# A minibinder for an Acidobacteriota transcriptional regulator

The target was a transcriptional regulator from Acidobacteriota, or possibly one domain of it.

Target sequence: MLHAIADPTRRRILQALKEKGACSIGKEVGLCACDIEQRVRLSQPTISHHMAILNKAGLVEARKQGQWMWYRRNEAALHELARNLRDEL

The starting design was a minibinder of 77 residues: GAEEVIAGFVDVYRALPPSLRRRFRRDALSFASELVDEDDEEAEGEVTEAARDAAAEIFASGLEELREKYRPALEAQ

Computed backbone of the complex, before any changes:
Amino acid sequence: MLHAIADPTRRRILQALKEKGACSIGKEVGLCACDIEQRVRLSQPTISHHMAILNKAGLVEARKQGQWMWYRRNEAALHELARNLRDEL
Amino acid sequence: GAEEVIAGFVDVYRALPPSLRRRFRRDALSFASELVDEDDEEAEGEVTEAARDAAAEIFASGLEELREKYRPALEAQ
């Protein structure tokens, strides 16, 4: 089972994506792979693997910028659940 | 889905003795805060069912961590 769900590494990556990186694009919040590598201390091939999983699940948007990959979170789904949890507890 | 995960958090909350419920709520909301930026503008956009399900599964992993943390108290019921 290779899902986004139980892997703490992918949670750490999502947490890192809360910040703007050095290679933000215009007014979009996001990080390049090198920004993510520095924050979670994983190799770029490992980051690419997890990002593909997150992108397939719809939690991360990925773009090419020349030879670089840029990533940002789908905030709407995460905010929806956080709001619901706060309201129910 | 999302409803089941939220219900799971509520179930643990209600199963704990009253002396631990405030701490559990704090832990659960802290987990959510680490995933989202509650101070940011909410991102408006389509929330696909796949994205909602994937977000729910991330929250489910946090629920399982809290179940493990509070297991002794849950078993002492």

The site spanned the target's helical C-terminal region, from Glu75 to Leu89, and an earlier helix bearing Arg11, Leu14 and Lys18. Binder helix 1 lay against the C-terminal end, helices 2 and 3 reached both regions, and the loop between those two ran past target residues 75 to 79.

All structures and binding effects described here came from prediction, not from laboratory measurement. Each round made one replacement in the binder and compared it with the parent sequence, the best design up to that point. A replacement was carried forward only if it ranked better.

## Round 1: Glu46→Arg

Glu46, in the binder's loop, only grazed the target's Asn74. Reversing its charge left the ranking about the same. Arginine found no steady partner, which suggested that the position was too peripheral for its charge to matter.

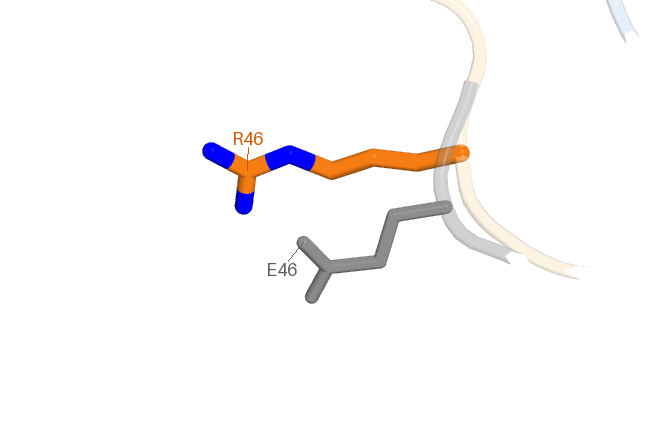
Glu46→Arg, with no target residue near enough to draw; close-ups show the old side chain in gray, the new one in orange and target residues in blue. In every panel, a dashed line is a polar contact in that particular model; the text follows the consensus of the predictions, so the two can differ.

## Round 2: Val10→Ala

Val10 of helix 1 rested against the target's Glu88. The alanine variant was predicted to bind about as tightly as the parent sequence. The smaller side chain just brushed target Glu88 and Leu89, while new contacts appeared elsewhere, including a salt bridge from binder Glu57 to target Arg10. Either valine contributed little or those gains offset its loss.

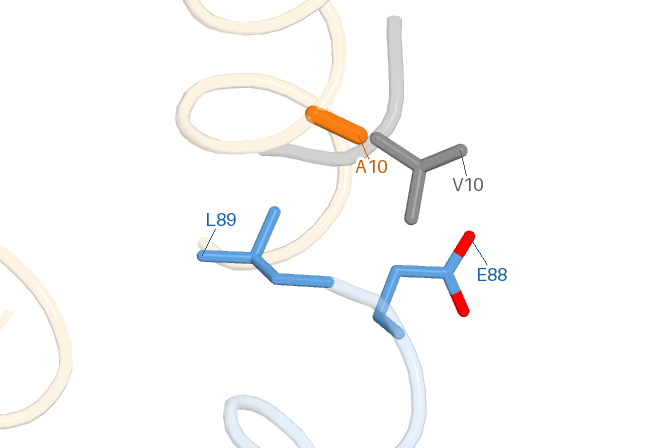
Val10→Ala beside target Glu88 and Leu89.

## Round 3: Ala28→Gln

Ala28 of helix 2 made only slight contact with the target's Leu85 and Leu89. Glutamine here was computed to be unfavorable. It pressed against both leucines, but the binder shifted: its Ile6 and Phe9 left target Leu85, and its Ala2 left Leu81. New contacts near the target's N-terminus did not make up for this. The longer, polar side chain probably crowded a hydrophobic junction that alanine had fitted.

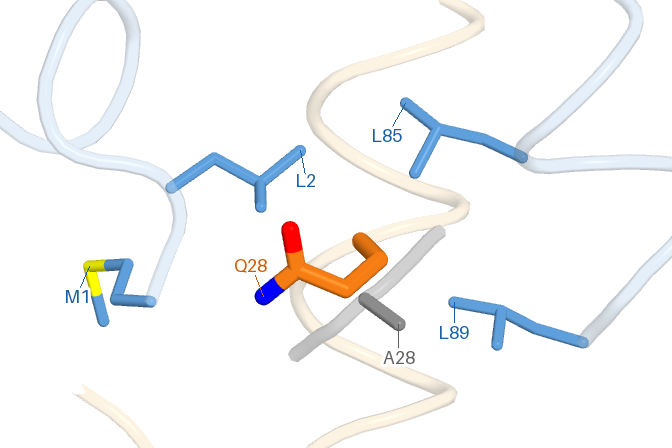
Ala28→Gln with target Met1, Leu2, Leu85 and Leu89, the old binder laid onto the new pose.

## Round 4: Leu35→Glu

Leu35 of helix 2 hydrogen-bonded through its backbone to the target's Arg73. Exchanging it for glutamate was computed to be neutral. The bond survived, and binder Ala55 gained contact with target Leu78. A bond made by the main chain can persist under very different side chains, which likely explained the tolerance.

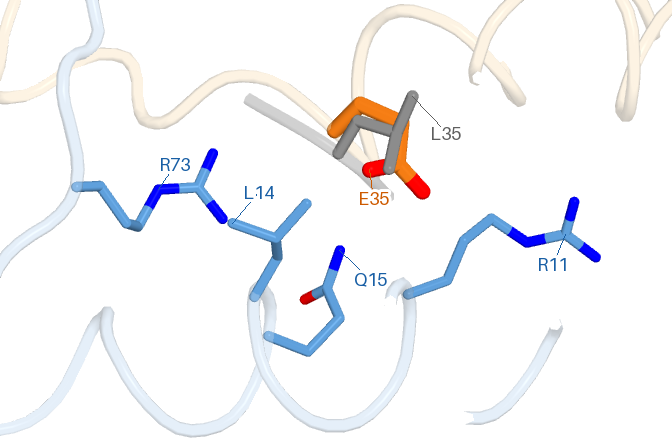
Leu35→Glu among target Arg11, Leu14, Gln15 and Arg73.

## Round 5: Ser33→Tyr

The backbone of Ser33, also in helix 2, formed a hydrogen bond with the target's Lys18. With tyrosine, the design ranked level with the parent sequence. The new residue lay against target Ala82 and hydrogen-bonded to Arg86, but no longer bonded to Lys18. One set of interactions seemed to have been traded for another of similar worth.

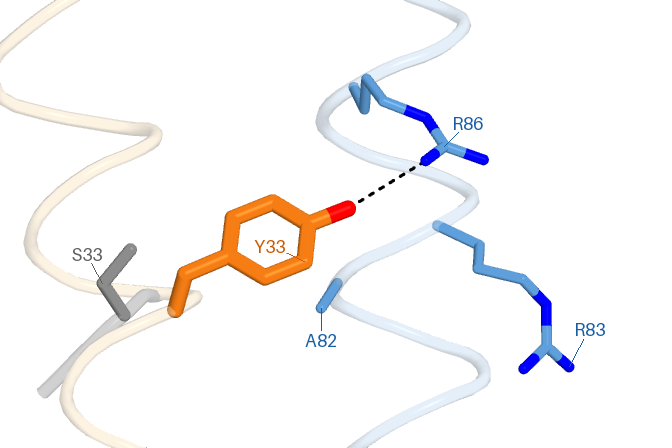
Ser33→Tyr near target Ala82, Arg83 and Arg86.

## Round 6: Ala43→Lys

Ala43 in the loop sat against the target's Glu75. Lysine brought no appreciable change in predicted binding. Despite the nearby negative charge, it held no steady contact with the target. A long, flexible side chain on a loop may simply have stayed in the solvent.

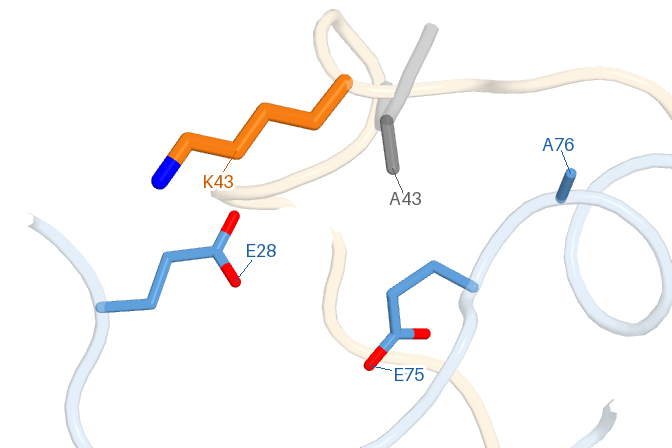
Ala43→Lys with target Glu28, Glu75 and Ala76.

## Round 7: Ile6→Met

Ile6 of helix 1 touched the target's Asn84, Leu85 and Glu88. The methionine variant ranked neither better nor worse. It kept the Asn84 and Leu85 contacts and reached Leu81 in place of Glu88, from which binder Val10 also withdrew. This surface appeared to accept either a branched or an unbranched hydrophobic side chain.

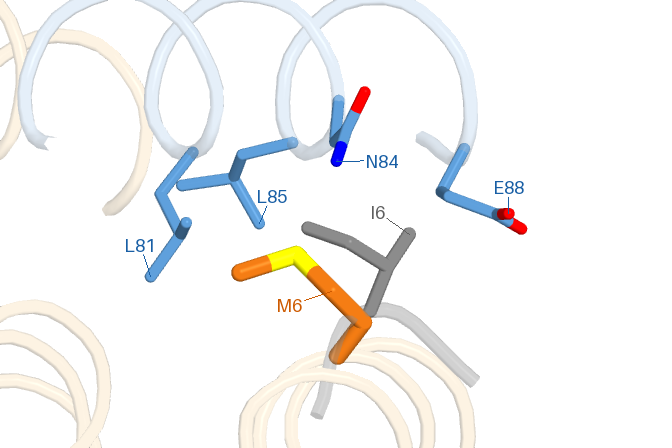
Ile6→Met against target Leu81, Asn84, Leu85 and Glu88.

## Round 8: Phe9→Asp

Phe9 of helix 1 leaned on the target's Leu85. With aspartate in its place, the binder was predicted to bind far more weakly. No reliable pose emerged, so its contacts could not be read. Putting a small charged group where an aromatic ring had covered a leucine probably disrupted the hydrophobic interface, and may also have unsettled the binder's own fold.

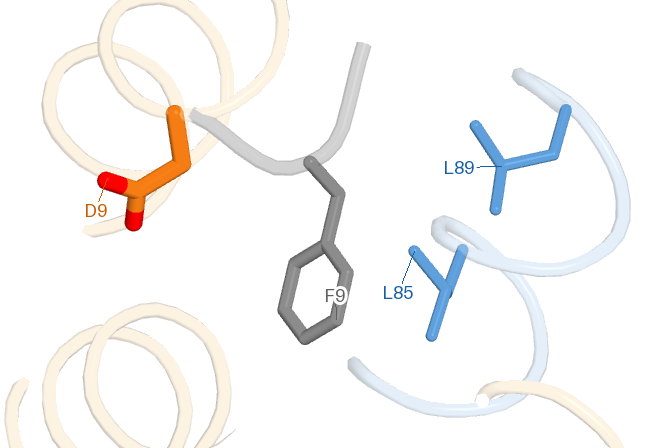
Phe9→Asp with target Leu85 and Leu89, the variant laid onto the earlier design's pose.

## Round 9: Ser61→Thr

Ser61 of helix 3 scarcely reached the target's Arg11. Threonine was computed to be favorable, and this variant became the parent sequence. Thr61 hydrogen-bonded to Arg11 and nestled against target Ala6 and Pro8. Binder Glu57 also formed a salt bridge with target Arg10, although binder Val10 and Phe59 lost contact with Glu88 and Leu85, respectively. Threonine keeps serine's hydroxyl and adds a methyl group, which likely suited a spot offering both a polar partner and small nonpolar surfaces.

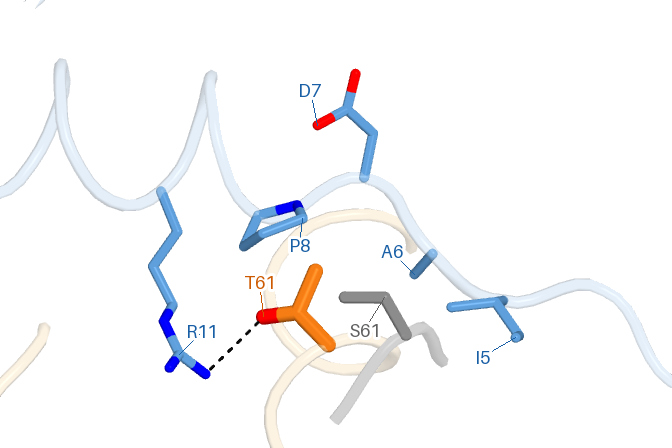
Ser61→Thr beside target Ile5, Ala6, Asp7, Pro8 and Arg11.

## Round 10: Ile58→Val

In the new parent sequence, Ile58 of helix 3 contacted the target's Arg10, Arg11 and Leu14. Shortening it to valine made little difference to the ranking. Valine lost Arg10 but still met Arg11 and Leu14, apparently preserving the part of the packing that mattered.

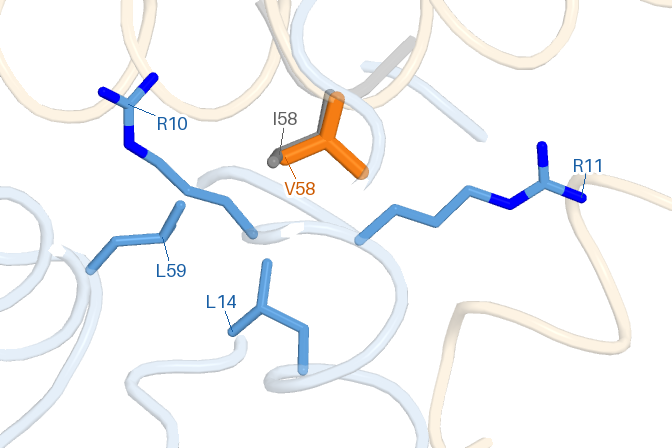
Ile58→Val with target Arg10, Arg11, Leu14 and Leu59.

## Round 11: Val36→Asn

Val36, at the start of the loop, lay against the target's Leu78 and His79 and made a backbone hydrogen bond to Lys18. Predicted binding was essentially unchanged with asparagine. It kept Leu78 and His79 and added Ala82, but the Lys18 bond disappeared, as did the backbone bond from binder Asp37 to target His79. Binder Phe59 regained target Leu85, so gains and losses may have balanced.

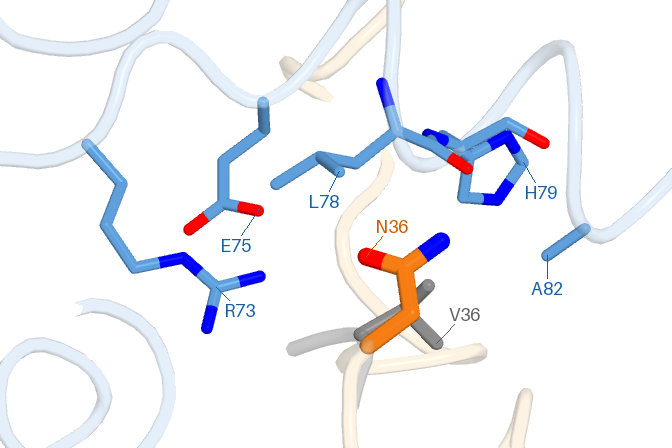
Val36→Asn among target Arg73, Glu75, Leu78, His79 and Ala82.

## Round 12: Glu42→Asn

Glu42 in the loop had no lasting contact with the target. The asparagine variant ranked better and was carried forward alongside Thr61. Asn42 only skimmed target Glu75 and Ala76. Elsewhere, binder Ala55 gained target Leu78 and binder Asp40 moved off Glu75. Such light contacts hardly explained the gain, but removing a negative charge from an acidic loop near the target's Glu75 may have eased repulsion.

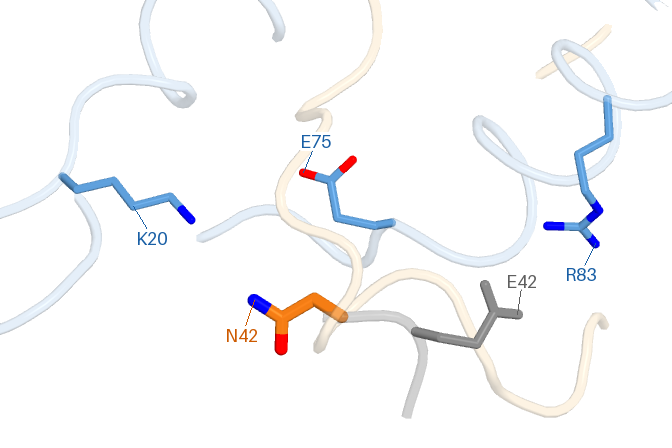
Glu42→Asn with target Lys20, Glu75 and Arg83.

## Round 13: Glu34→Lys

Glu34 of helix 2 used its backbone to hydrogen-bond with the target's Lys18. The lysine variant was predicted to bind more weakly. That bond remained, and the one contact lost was between binder Asp37 and target Glu75. Charge offered a likelier explanation, since an acid had given way to a base beside a target helix carrying Arg11 and Lys18.

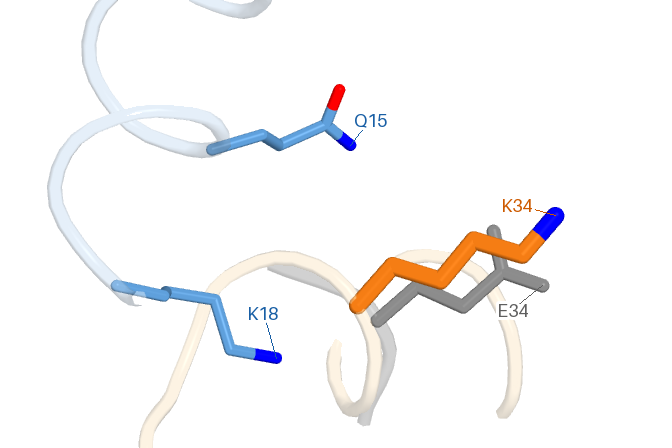
Glu34→Lys next to target Gln15 and Lys18.

## Round 14: Leu29→Met

Leu29 of helix 2 was seated against the target's Leu85 and Arg86. Methionine ranked about equally. It touched the same residues, and binder Ala55 picked up target Leu81. A hydrophobic side chain of similar size evidently could do the same job.

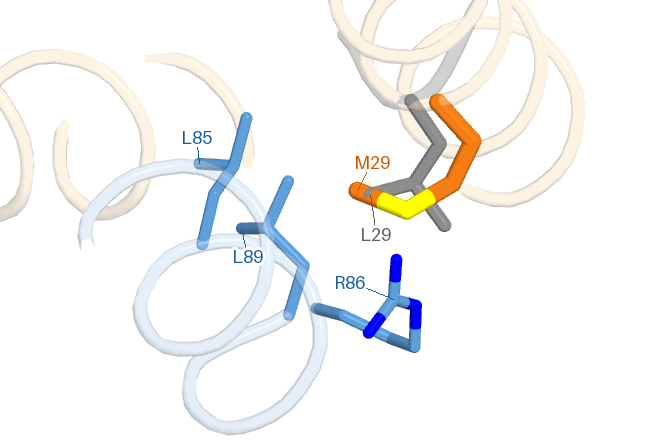
Leu29→Met against target Leu85, Arg86 and Leu89.

## Round 15: Asp37→Glu

Asp37 in the loop made backbone hydrogen bonds to the target's Glu75 and His79, and lay against Glu75 despite their like charges. Lengthening it to glutamate was computed to be neither favorable nor unfavorable. Glu37 reached target Lys18 and kept the His79 bond, but lost the bond to Glu75 while staying close to it. Any repulsion between the acids presumably remained.

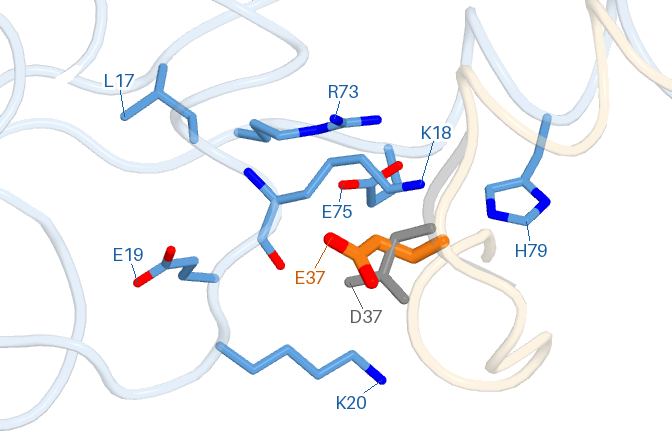
Asp37→Glu with target Leu17, Lys18, Glu19, Lys20, Arg73, Glu75 and His79.

## Round 16: Ala43→Arg

By this round, the loop's Ala43 rested on the target's His79. Arginine left the ranking about where it was. It touched His79 too, without forming a salt bridge to target Glu75. Together with the earlier lysine, this suggested that the position had room for a long basic side chain but gained nothing from one.

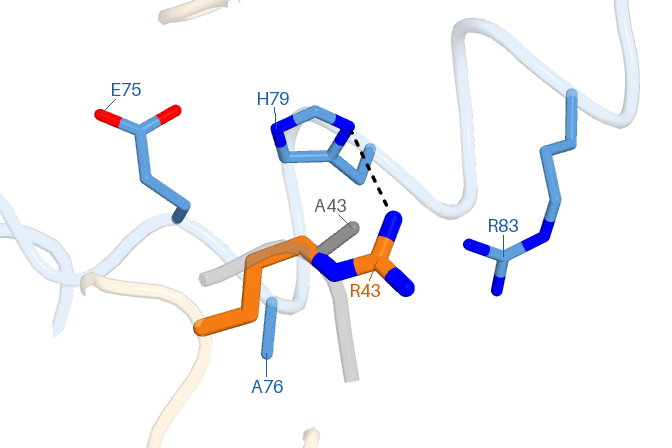
Ala43→Arg near target Glu75, Ala76, His79 and Arg83.

## Round 17: Glu44→His

Glu44, another loop residue, had no consistent partner on the target. With histidine, the binder was predicted to bind more tightly, and the parent sequence now carried Thr61, Asn42 and His44.

His44 hydrogen-bonded to Glu61 on a target strand and, through its backbone, to Asn74. Other contacts rearranged: binder Glu34 added a backbone bond to target Gln15 and binder Asp40 returned to Glu75, while binder Leu35 and Ala55 left Leu78. Histidine can donate a hydrogen bond to a carboxylate that glutamate would repel, which probably helped the loop settle against the target.

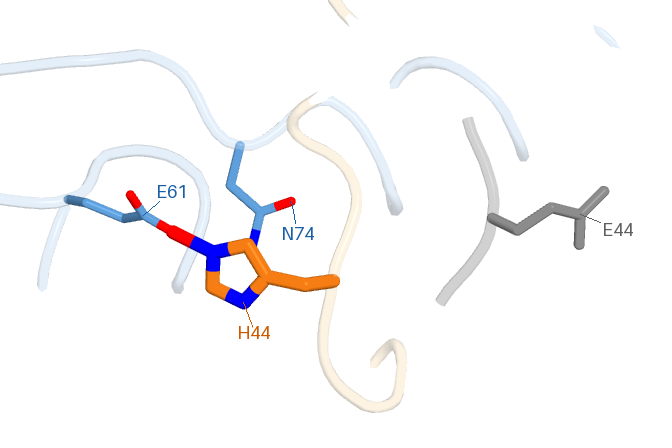
Glu44→His with target Glu61 and Asn74, the old binder laid onto the new pose.

## Round 18: Glu34→Trp

Glu34 of helix 2 now made backbone hydrogen bonds to the target's Gln15 and Lys18. Tryptophan was computed to be strongly unfavorable. It kept both bonds and lay against target Arg11 and Gln15, and some packing on Leu78 returned. In the loop, however, binder Asn42 lost its hold on target Arg72, Arg73 and Glu75. Both lysine and tryptophan had removed a negative charge beside a basic helix, a plausible shared cause, and the ring's bulk may also have displaced the loop.

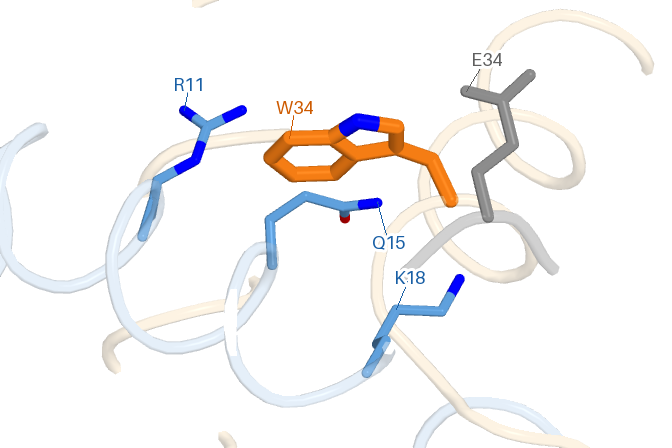
Glu34→Trp against target Arg11, Gln15 and Lys18.

## Round 19: Asn42→Asp

In the parent sequence, the loop's Asn42 touched the target's Arg72, hydrogen-bonded to the backbone of Arg73 and shared a main-chain bond with Glu75. The aspartate variant ranked worse. Asp42 kept no steady contact, and the backbone bonds from binder His44 to target Asn74 and from binder Glu34 to target Gln15 were lost as well. Aspartate has nearly asparagine's shape, but lacks its side-chain hydrogen bond donor and carries a negative charge. The same chemistry could explain why glutamate had also ranked below asparagine here.

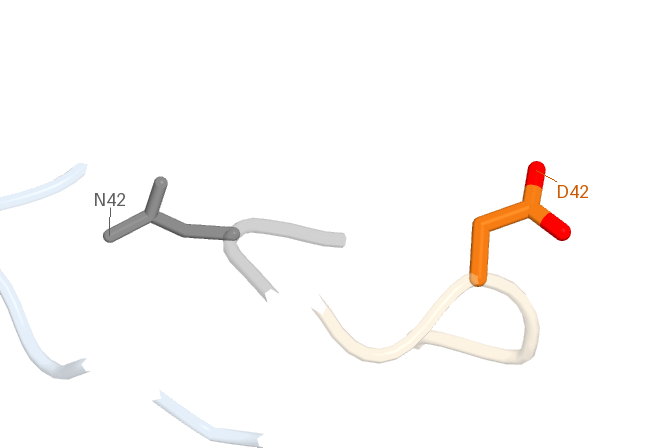
Asn42→Asp, the old binder laid onto the new pose, with no target residue close enough to draw.

## The resulting design

The best design overall combined Ser61→Thr, Glu42→Asn and Glu44→His. It ranked far better than the starting design, and its interface was predicted with confidence.

Final sequence: GAEEVIAGFVDVYRALPPSLRRRFRRDALSFASELVDEDDENAHGEVTEAARDAAAEIFATGLEELREKYRPALEAQ

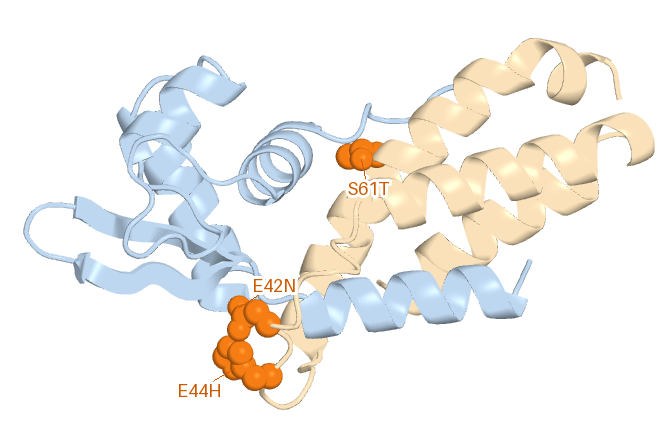
The whole final complex, with the target in pale blue, the binder in pale orange and the side chains that differ from the start as orange spheres.

## What the predictions favored for this target

The predictions favored hydrophobic cover for the target's Leu81, Ala82, Leu85 and Leu89, supplied chiefly by binder Ile6, Phe9, Tyr13, Leu29 and Phe59. Methionine served equally well at 6 or 29, whereas aspartate at 9 was very costly. Binder position 28 did better with small alanine than with glutamine. Tyr13 and Phe59 were never varied, so their roles were inferred from contacts alone.

Along the target's basic helix, the modelled interface combined acidic binder residues with compact packing. Binder Glu57 and Glu65, both untested, paired with target Arg10 and Arg11. Isoleucine or valine at 58 covered target Leu14, and threonine at 61 supplied both a hydrogen bond and nonpolar contact. Glutamate was preferred at 34, even though its visible bonds came from the backbone.

Near the target's Glu61 and Arg72 to Glu75, the predictions favored hydrogen bond donors over acids, with asparagine at binder position 42 and histidine at 44. Adding positive charge at 43 or 46 brought no benefit. The choices to avoid were an acid at 9, 42 or 44, added bulk at 28, and a basic or large aromatic side chain at 34.